Mutating a minibinder against pdtaR

The target is the putative transcriptional regulatory protein pdtaR from Planctomycetota.

Target sequence: MKRSLRIVIADDEADIRQGFRRLLCKLGCEVVGEAENGRDLIALCAAERPDLVITDVRMPEMSGIEAAKAISKNSAIPVIVVSSYERPDVEDCDFITDFLLKPICITELRAAISKAYDGAF

Starting binder sequence: SEENLSEEERERRRERNEEAQNKIYLILDDVYDRLNLDFEDEESLRRIERKEELFKKFNRIWQRLEDEEERDRAAEKFEEELEQ

Predicted complex (target, then binder):
Amino acid sequence: MKRSLRIVIADDEADIRQGFRRLLCKLGCEVVGEAENGRDLIALCAAERPDLVITDVRMPEMSGIEAAKAISKNSAIPVIVVSSYERPDVEDCDFITDFLLKPICITELRAAISKAYDGAF
Amino acid sequence: SEENLSEEERERRRERNEEAQNKIYLILDDVYDRLNLDFEDEESLRRIERKEELFKKFNRIWQRLEDEEERDRAAEKFEEELEQ
């Protein structure tokens, strides 16, 4: 019996988070937390200990990249980064396993999750 | 500055793009609800990929449209194509 991956998502736009919830639900994943900014994302990861994080780059107060760096200092949780415009220029971010451009199709999302977490599907 | 849009225009452009992204996800969600999402079945996966290919072609065209009425009409036409 396959267990559902536990995923935290972060994006400051509620309609976008709803779209990701729907896609992840169709993939059999469980969204265990949602954040609107990088600080809340860090707190949720500490509380929920998800298998995977999916975060937007641009969010108020703290970016998804800054949050991912902070998370990586205390955990091995892989991070998928999504963006509306272009891939950010980041260095030394092995914990970021993929960059996806919005809008995200379900096959792209499935592939990114499989890359980030062996045995996801 | 000479190359940059005003801050108000940049904000309006961001708002339009966010509304557009939400509409795109609703369209795609509806497409997926009508498909058999069996990623282990080759024929099911091919059907998903074909719809996604059409969606990507639409999105490339739609992103270049600046007039809101043209955008709305293009989206309606695309939704009709997807339902065929």
């Amino acid at each position: 019996m396959k267990r559902s991956l536990r995923i935290v998502i972060a994006d400051d736009e509620a309609d976008i988070r709803q779209g990701f919830r729907r896609l992840l639900c169709k993939l059999g994943c469980e969204v265990v937390g949602e954040a609107e900014n990088g600080r809340d994302l860090i707190a949720l990861c500490a509380a929920e200990r998800p298998d995977l994080v999916i975060t937007d780059v641009r969010m108020p107060e703290m970016s998804g990249i800054e949050a991912a760096k902070a998370i990586s200092k205390n955990s091995a949780i892989p991070v998928i980064v999504v963006s509306s415009y272009e891939r950010p220029d980041v260095e030394d971010c092995d914990f970021i396993t993929d960059f996806l451009l919005k809008p995200i199709c379900i096959t792209e999302l499935r592939a990114a999750i499989s890359k980030a977490y062996d045995g996801a599907f | 500055s000479e190359e940059n849009l005003s801050e108000e225009e940049r904000e309006r452009r961001r708002e339009r793009n966010e509304e557009a992204q939400n509409k795109i996800y609703l369209i795609l969600d509806d497409v997926y609800d009508r498909l058999n999402l069996d990623f282990e079945d080759e024929e099911s996966l091919r059907r998903i990929e074909r719809k996604e290919e059409l969606f990507k072609k639409f999105n490339r065209i739609w992103q270049r449209l600046e007039d809101e009425e043209e955008r709305d009409r293009a989206a309606e036409k695309f939704e009709e194509e997807l339902e065929q």

Every structure described here, and every gain, loss or lack of change in binding, is a computational estimate rather than a measurement.

Problem. Each candidate mutates the incumbent, the best binder so far, initially the starting design. What do I24A and K56V together do to predicted affinity?

Solution. They leave it about unchanged. In the binder's first helix, A24 gives up packing against target P103. In its second helix, V56 loses the salt bridge to target E108 and only grazes target C105. Neither original contact appears essential, and the starting design remains the incumbent.

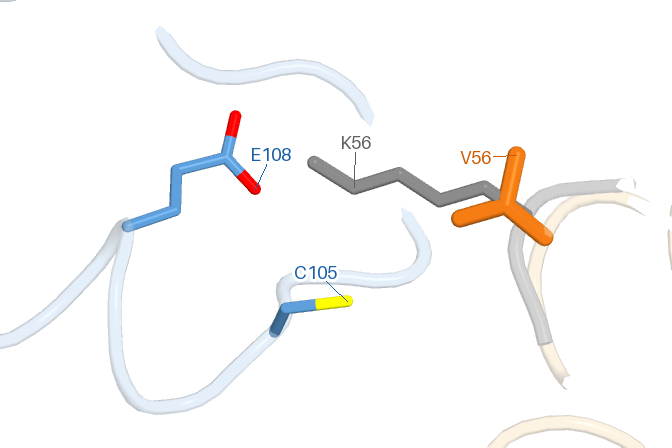
K56V beside target C105 and E108, with the old side chain gray, the new one orange and target residues blue. Throughout, dashed lines are the polar contacts of just the one model drawn; the text counts only contacts that most of the models share.

Problem. Do Y32R and F55Y together weaken or strengthen predicted binding?

Solution. They weaken it greatly, and the candidate cannot be placed reliably on the target. In the incumbent, Y32 lies against target L23, K26 and I106 and hydrogen-bonds to the I106 backbone, while binder F55 rests on target P103 and C105. These largely nonpolar surfaces may suit the more polar replacements poorly, but either mutation could be responsible.

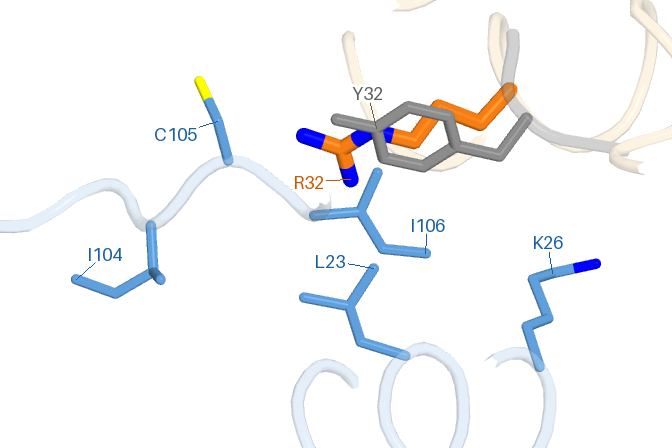
Y32R with target L23, K26, I104, C105 and I106.

Problem. Say what Q21F does to the modelled interaction with the target.

Solution. Nothing notable; the interaction holds. Q21, in the first helix, only brushes target I16, K102 and P103. The new ring packs against that proline while binder Y25 loses its contact there, so one contact may simply replace another. The incumbent stays.

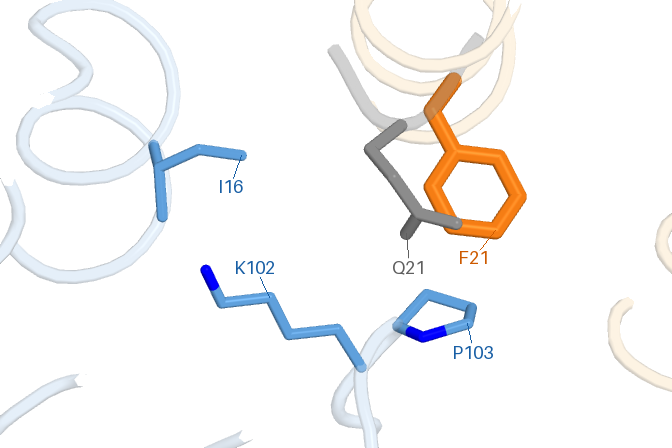
Q21F with target I16, K102 and P103.

Problem. Does combining N22T with L28Q damage the interface?

Solution. No, binding is predicted to benefit, and this candidate becomes the incumbent. Both positions lie in the first helix. T22 touches target D15, as asparagine does, while Q28 exchanges leucine's packing against target C105 for a hydrogen bond to the target's I104 backbone. Elsewhere, binder Q21 gains a hydrogen bond to target S84, binder K56 gains one to the target's P103 backbone, and binder I48 meets target T107, although binder F55 leaves target P103. Pairing with the target's polar groups plausibly helps, but neither mutation can be credited alone.

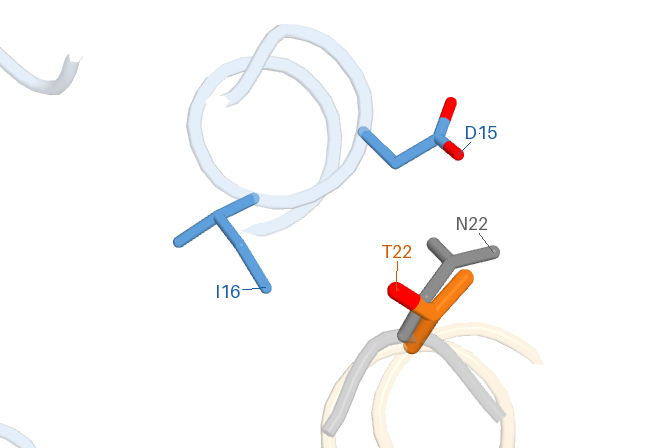
N22T with target D15 and I16.

Problem. What does Y32F do to predicted affinity?

Solution. It lowers it sharply. The ring still meets target K26 and I106, but loses the hydrogen bond to the I106 backbone and the contact with target L23. Binder I48, F55 and K56 also lose contacts. Because only a hydroxyl is removed, its bond probably helps seat the wider interface. Y32 stays.

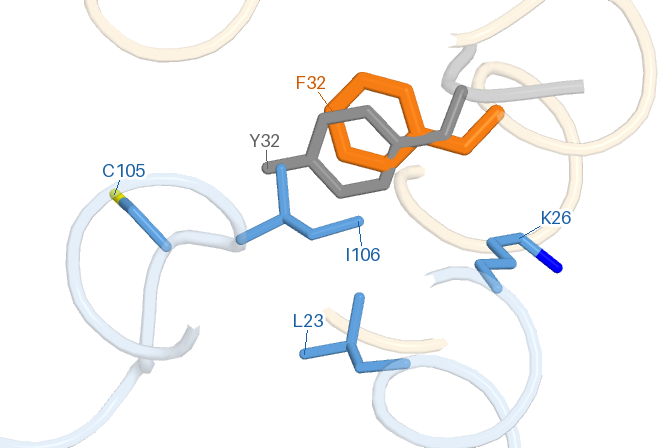
Y32F with target L23, K26, C105 and I106.

Problem. Do F39L and E52P together weaken or strengthen predicted binding?

Solution. They weaken it severely, leaving no dependable model of the complex. The incumbent's loop residue F39 contacts target L27, I106 and R110, and its second-helix E52 hydrogen-bonds to the backbone of target I106 and T107 and to the T107 side chain. Proline cannot reproduce those bonds and may distort the helix, while leucine offers less surface than phenylalanine. Either could explain the loss.

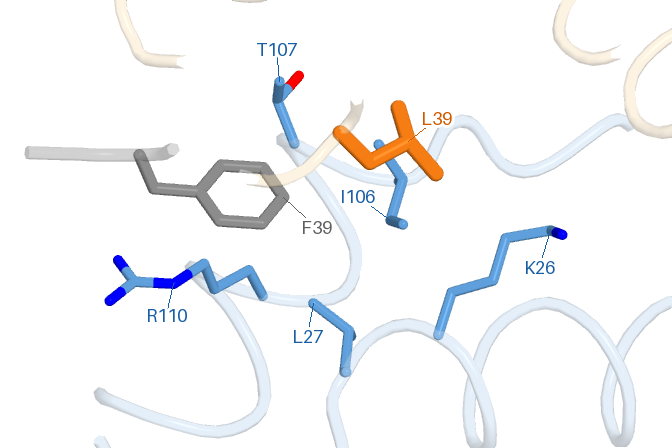
F39L laid onto the earlier design's pose, with target L27, I106 and R110.

Problem. Say what F39V with L45Y does to the modelled interaction.

Solution. It loosens the interaction. V39 keeps target L27, reaches target F121 and bonds through its backbone to target R110, but leaves target I106. In the second helix, L45 only skims target T107, whereas Y45 settles against target L27, I106 and R110. A ring supplied from another position apparently fails to replace binder F39, though the two effects are not separated.

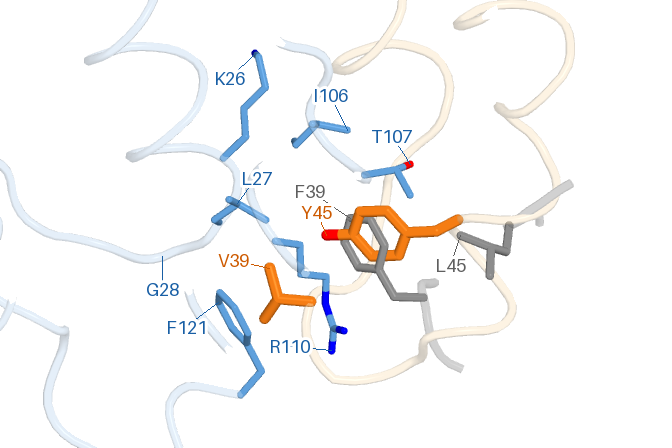
F39V and L45Y, with the old binder laid onto the new pose, near target L27, I106, R110 and F121.

Problem. Does E52D damage the interface?

Solution. No, binding is expected to improve, and D52 joins T22 and Q28 in the incumbent. Aspartate keeps the contact with target C105 and the hydrogen bonds to the backbone and side chain of target T107. It gives up packing against that threonine and the bond to target I106, while binder K56 gains a bond to the target's L101 backbone. The shorter acid may let the helix sit more comfortably, but the contacts alone do not establish why.

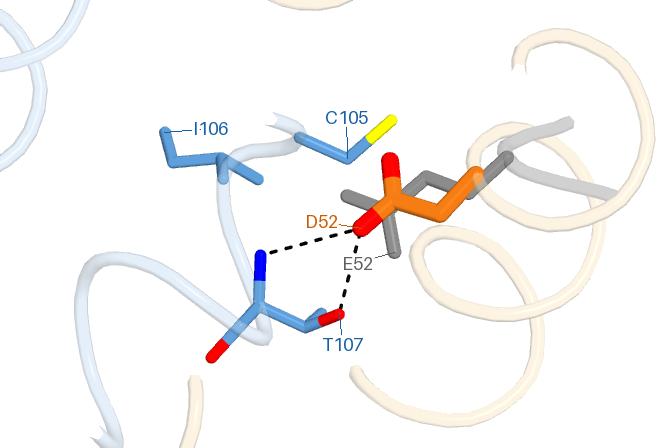
E52D with target C105, I106 and T107.

Problem. What does I61E do to predicted affinity?

Solution. It leaves it essentially unchanged. Neither side chain at this second-helix position makes a lasting target contact, which probably explains why the added charge matters little. The incumbent keeps I61.

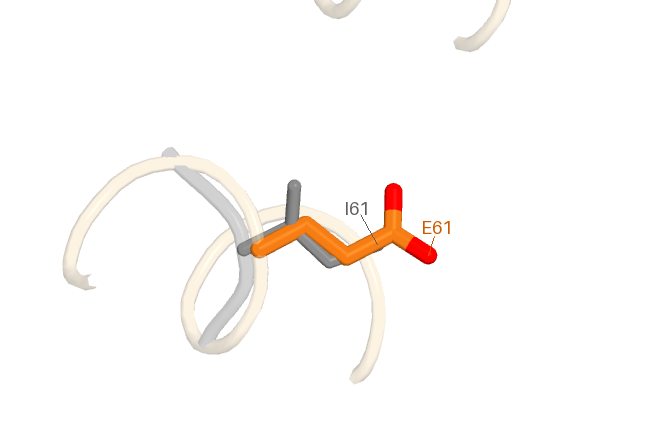
I61E, with no target residue close enough to be drawn.

Problem. Does R14M weaken or strengthen predicted binding?

Solution. Neither; it is steady. R14, in the first helix, sits near the similarly positive target R58. Methionine removes that pairing and lightly touches target Y85, while binder Y25 loses packing against target I104. Any relief from repulsion seems small or offset, and R14 remains.

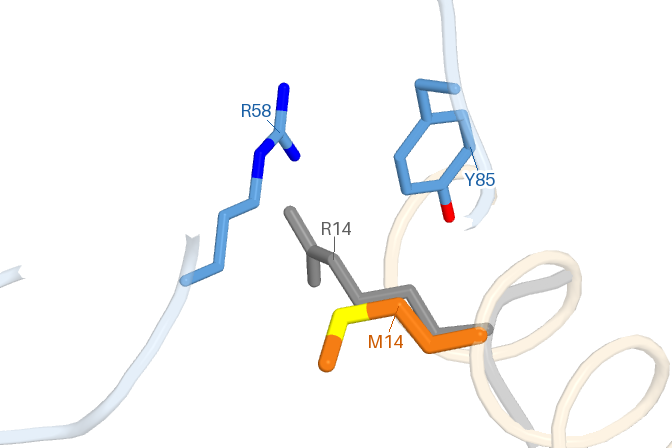
R14M with target R58 and Y85.

Problem. Say what D33P does to the modelled interaction.

Solution. Little changes, so the incumbent stands. A salt bridge to target K26 becomes a packing contact, binder L37 loses touch with that lysine, and binder E49 meets target T107. The bridge appears dispensable, and proline may be tolerated because it falls late in the first helix.

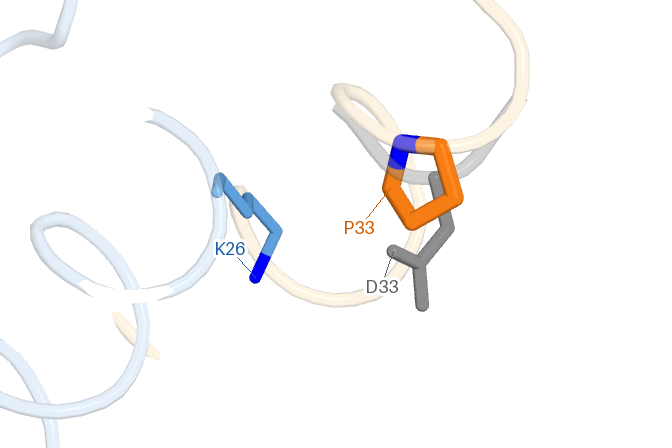
D33P with target K26.

Problem. Does Y25V damage the interface?

Solution. No, binding is predicted to hold. Y25, in the first helix, covers target I16, G19, F20, L23, P103 and I104 and hydrogen-bonds to the I104 backbone. Valine merely grazes target D15, I16 and G19, while binder K56 gains packing against target P103. The contacts do not explain why so large a loss costs so little. The incumbent keeps Y25.

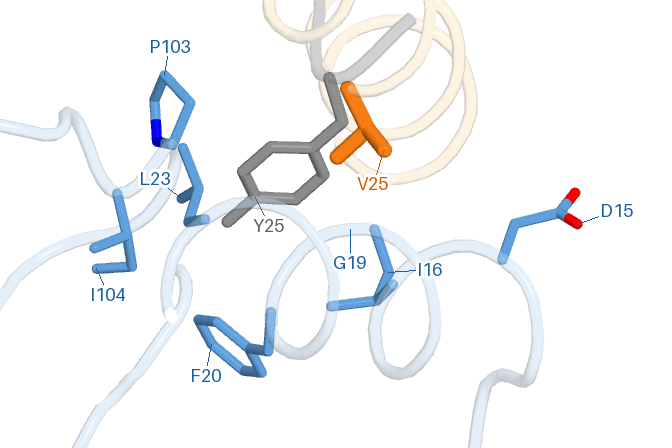
Y25V with target I16, G19, F20, L23, P103 and I104.

Problem. What do R14Q and N59F together do to predicted affinity?

Solution. They leave it much the same. Q14 removes the like charge near target R58 and brushes target Y85. In the second helix, F59 rests on target P103 just as asparagine does, and binder Q21 picks up target I16. The larger ring finds no new partner, and neither mutation is kept.

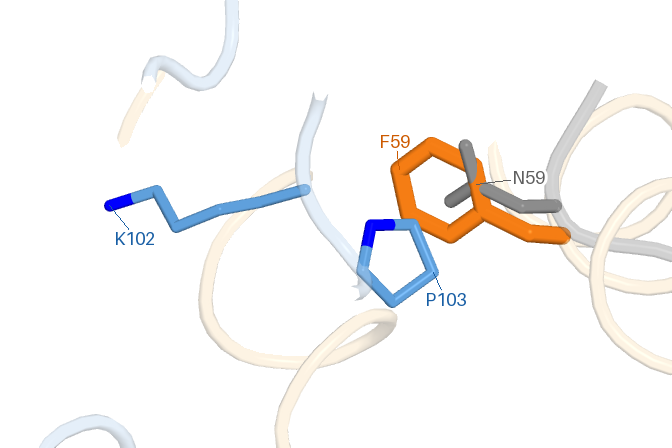
N59F with target K102 and P103.

Problem. Do D29E and F39I together weaken or strengthen predicted binding?

Solution. They weaken it greatly. In the first helix, E29 moves its salt bridge from target K26 to target R22. I39, like valine earlier, contacts target L27 and F121 and bonds through its backbone to target R110, but leaves target I106. Binder L37 and L45 gain contacts while T22 and Y25 lose some. The missing loop ring is a plausible cause, although it is not isolated here.

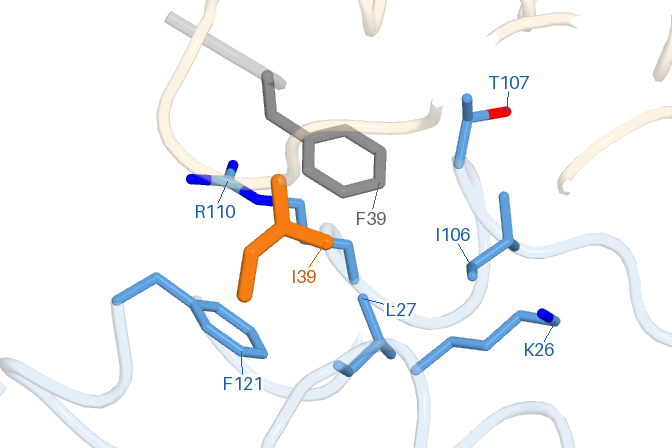
F39I with target L27, I106, R110 and F121.

Problem. Say what T22N with D52F does to the modelled interaction.

Solution. It loosens it drastically, and no trustworthy bound arrangement emerges. Position 22 returns to the asparagine that touches target D15 in the starting design. Suspicion therefore falls mainly on F52, whose bulky ring cannot make aspartate's hydrogen bonds to target T107.

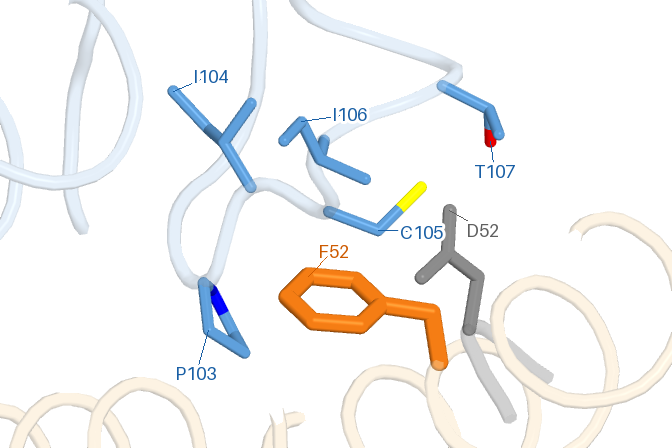
D52F with target C105, I106 and T107.

Problem. Does T22M damage the interface?

Solution. No, computed binding holds. Methionine keeps the contact with target D15, although binder Y25 loses packing against target L23 and I104. The position seems to accept quite different side chains, and T22 stays.

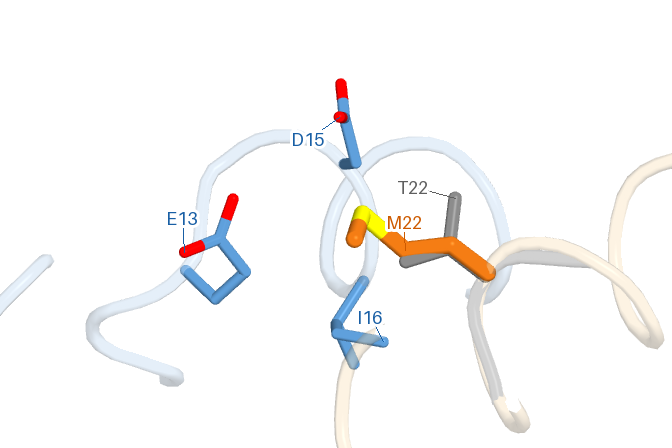
T22M with target E13, D15 and I16.

Problem. What do Q21Y and D29E together do to predicted affinity?

Solution. They leave it about level, and neither is adopted. Y21 retains glutamine's hydrogen bond to target S84 and contact with target K102, adding target I16 and P103. E29 keeps the salt bridge to target K26 and also lies against it. Tolerance of D29E here suggests that F39I drives the earlier loss, though the accompanying mutations differ.

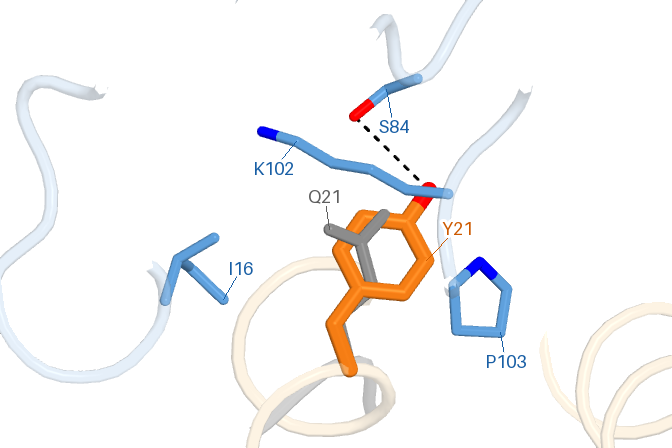
Q21Y with target I16, S84, K102 and P103.

Problem. Does I24T weaken or strengthen predicted binding?

Solution. Neither; it stays steady, and the incumbent keeps I24. The smaller, more polar threonine still touches target P103. Together with the earlier alanine, this suggests that the position needs no large hydrophobic side chain.

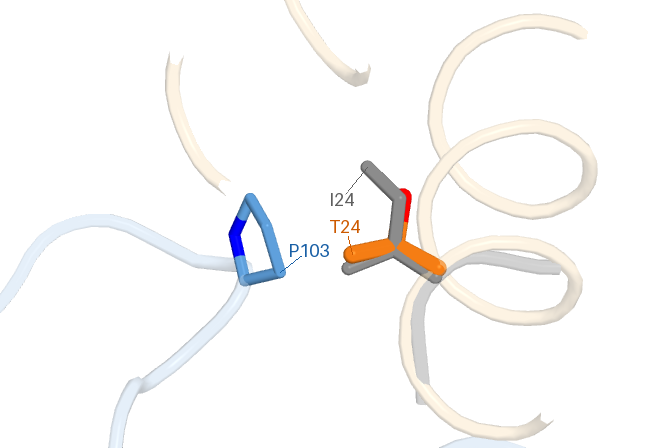
I24T with target P103.

The best design overall carries N22T, L28Q and E52D. It has a confidently modelled interface and is predicted to bind better than the starting design.

Final binder sequence: SEENLSEEERERRRERNEEAQTKIYLIQDDVYDRLNLDFEDEESLRRIERKDELFKKFNRIWQRLEDEEERDRAAEKFEEELEQ

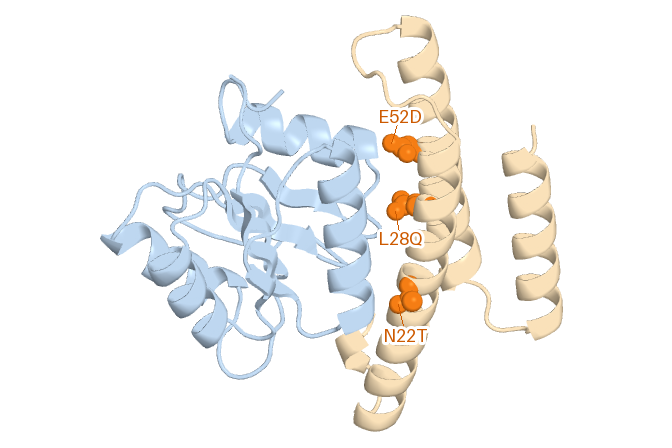
The final complex, with the target pale blue, the binder pale orange and the side chains that differ from the start as orange spheres.

The predictions favor a binder that hydrogen-bonds to the target's backbone from I104 to T107 and covers the neighboring nonpolar surface. The clearest preferences are tyrosine at binder position 32, whose hydroxyl reaches target I106, and an acid at 52 bonding to target T107, with aspartate ahead of glutamate. Glutamine at 28, bonding to target I104, is favored together with threonine at 22. Phenylalanine at 39 appears best for covering target L27, I106 and R110, although every replacement comes with a second mutation.

The predictions argue against removing the hydroxyl at binder position 32 and, less certainly, against smaller aliphatic residues at 39 or proline or phenylalanine at 52. They tolerate the substitutions tried at 14, 21, 24, 25, 33, 56, 59 and 61 without rewarding them, which suggests that well-placed hydrogen bonds count for more on this target than added bulk.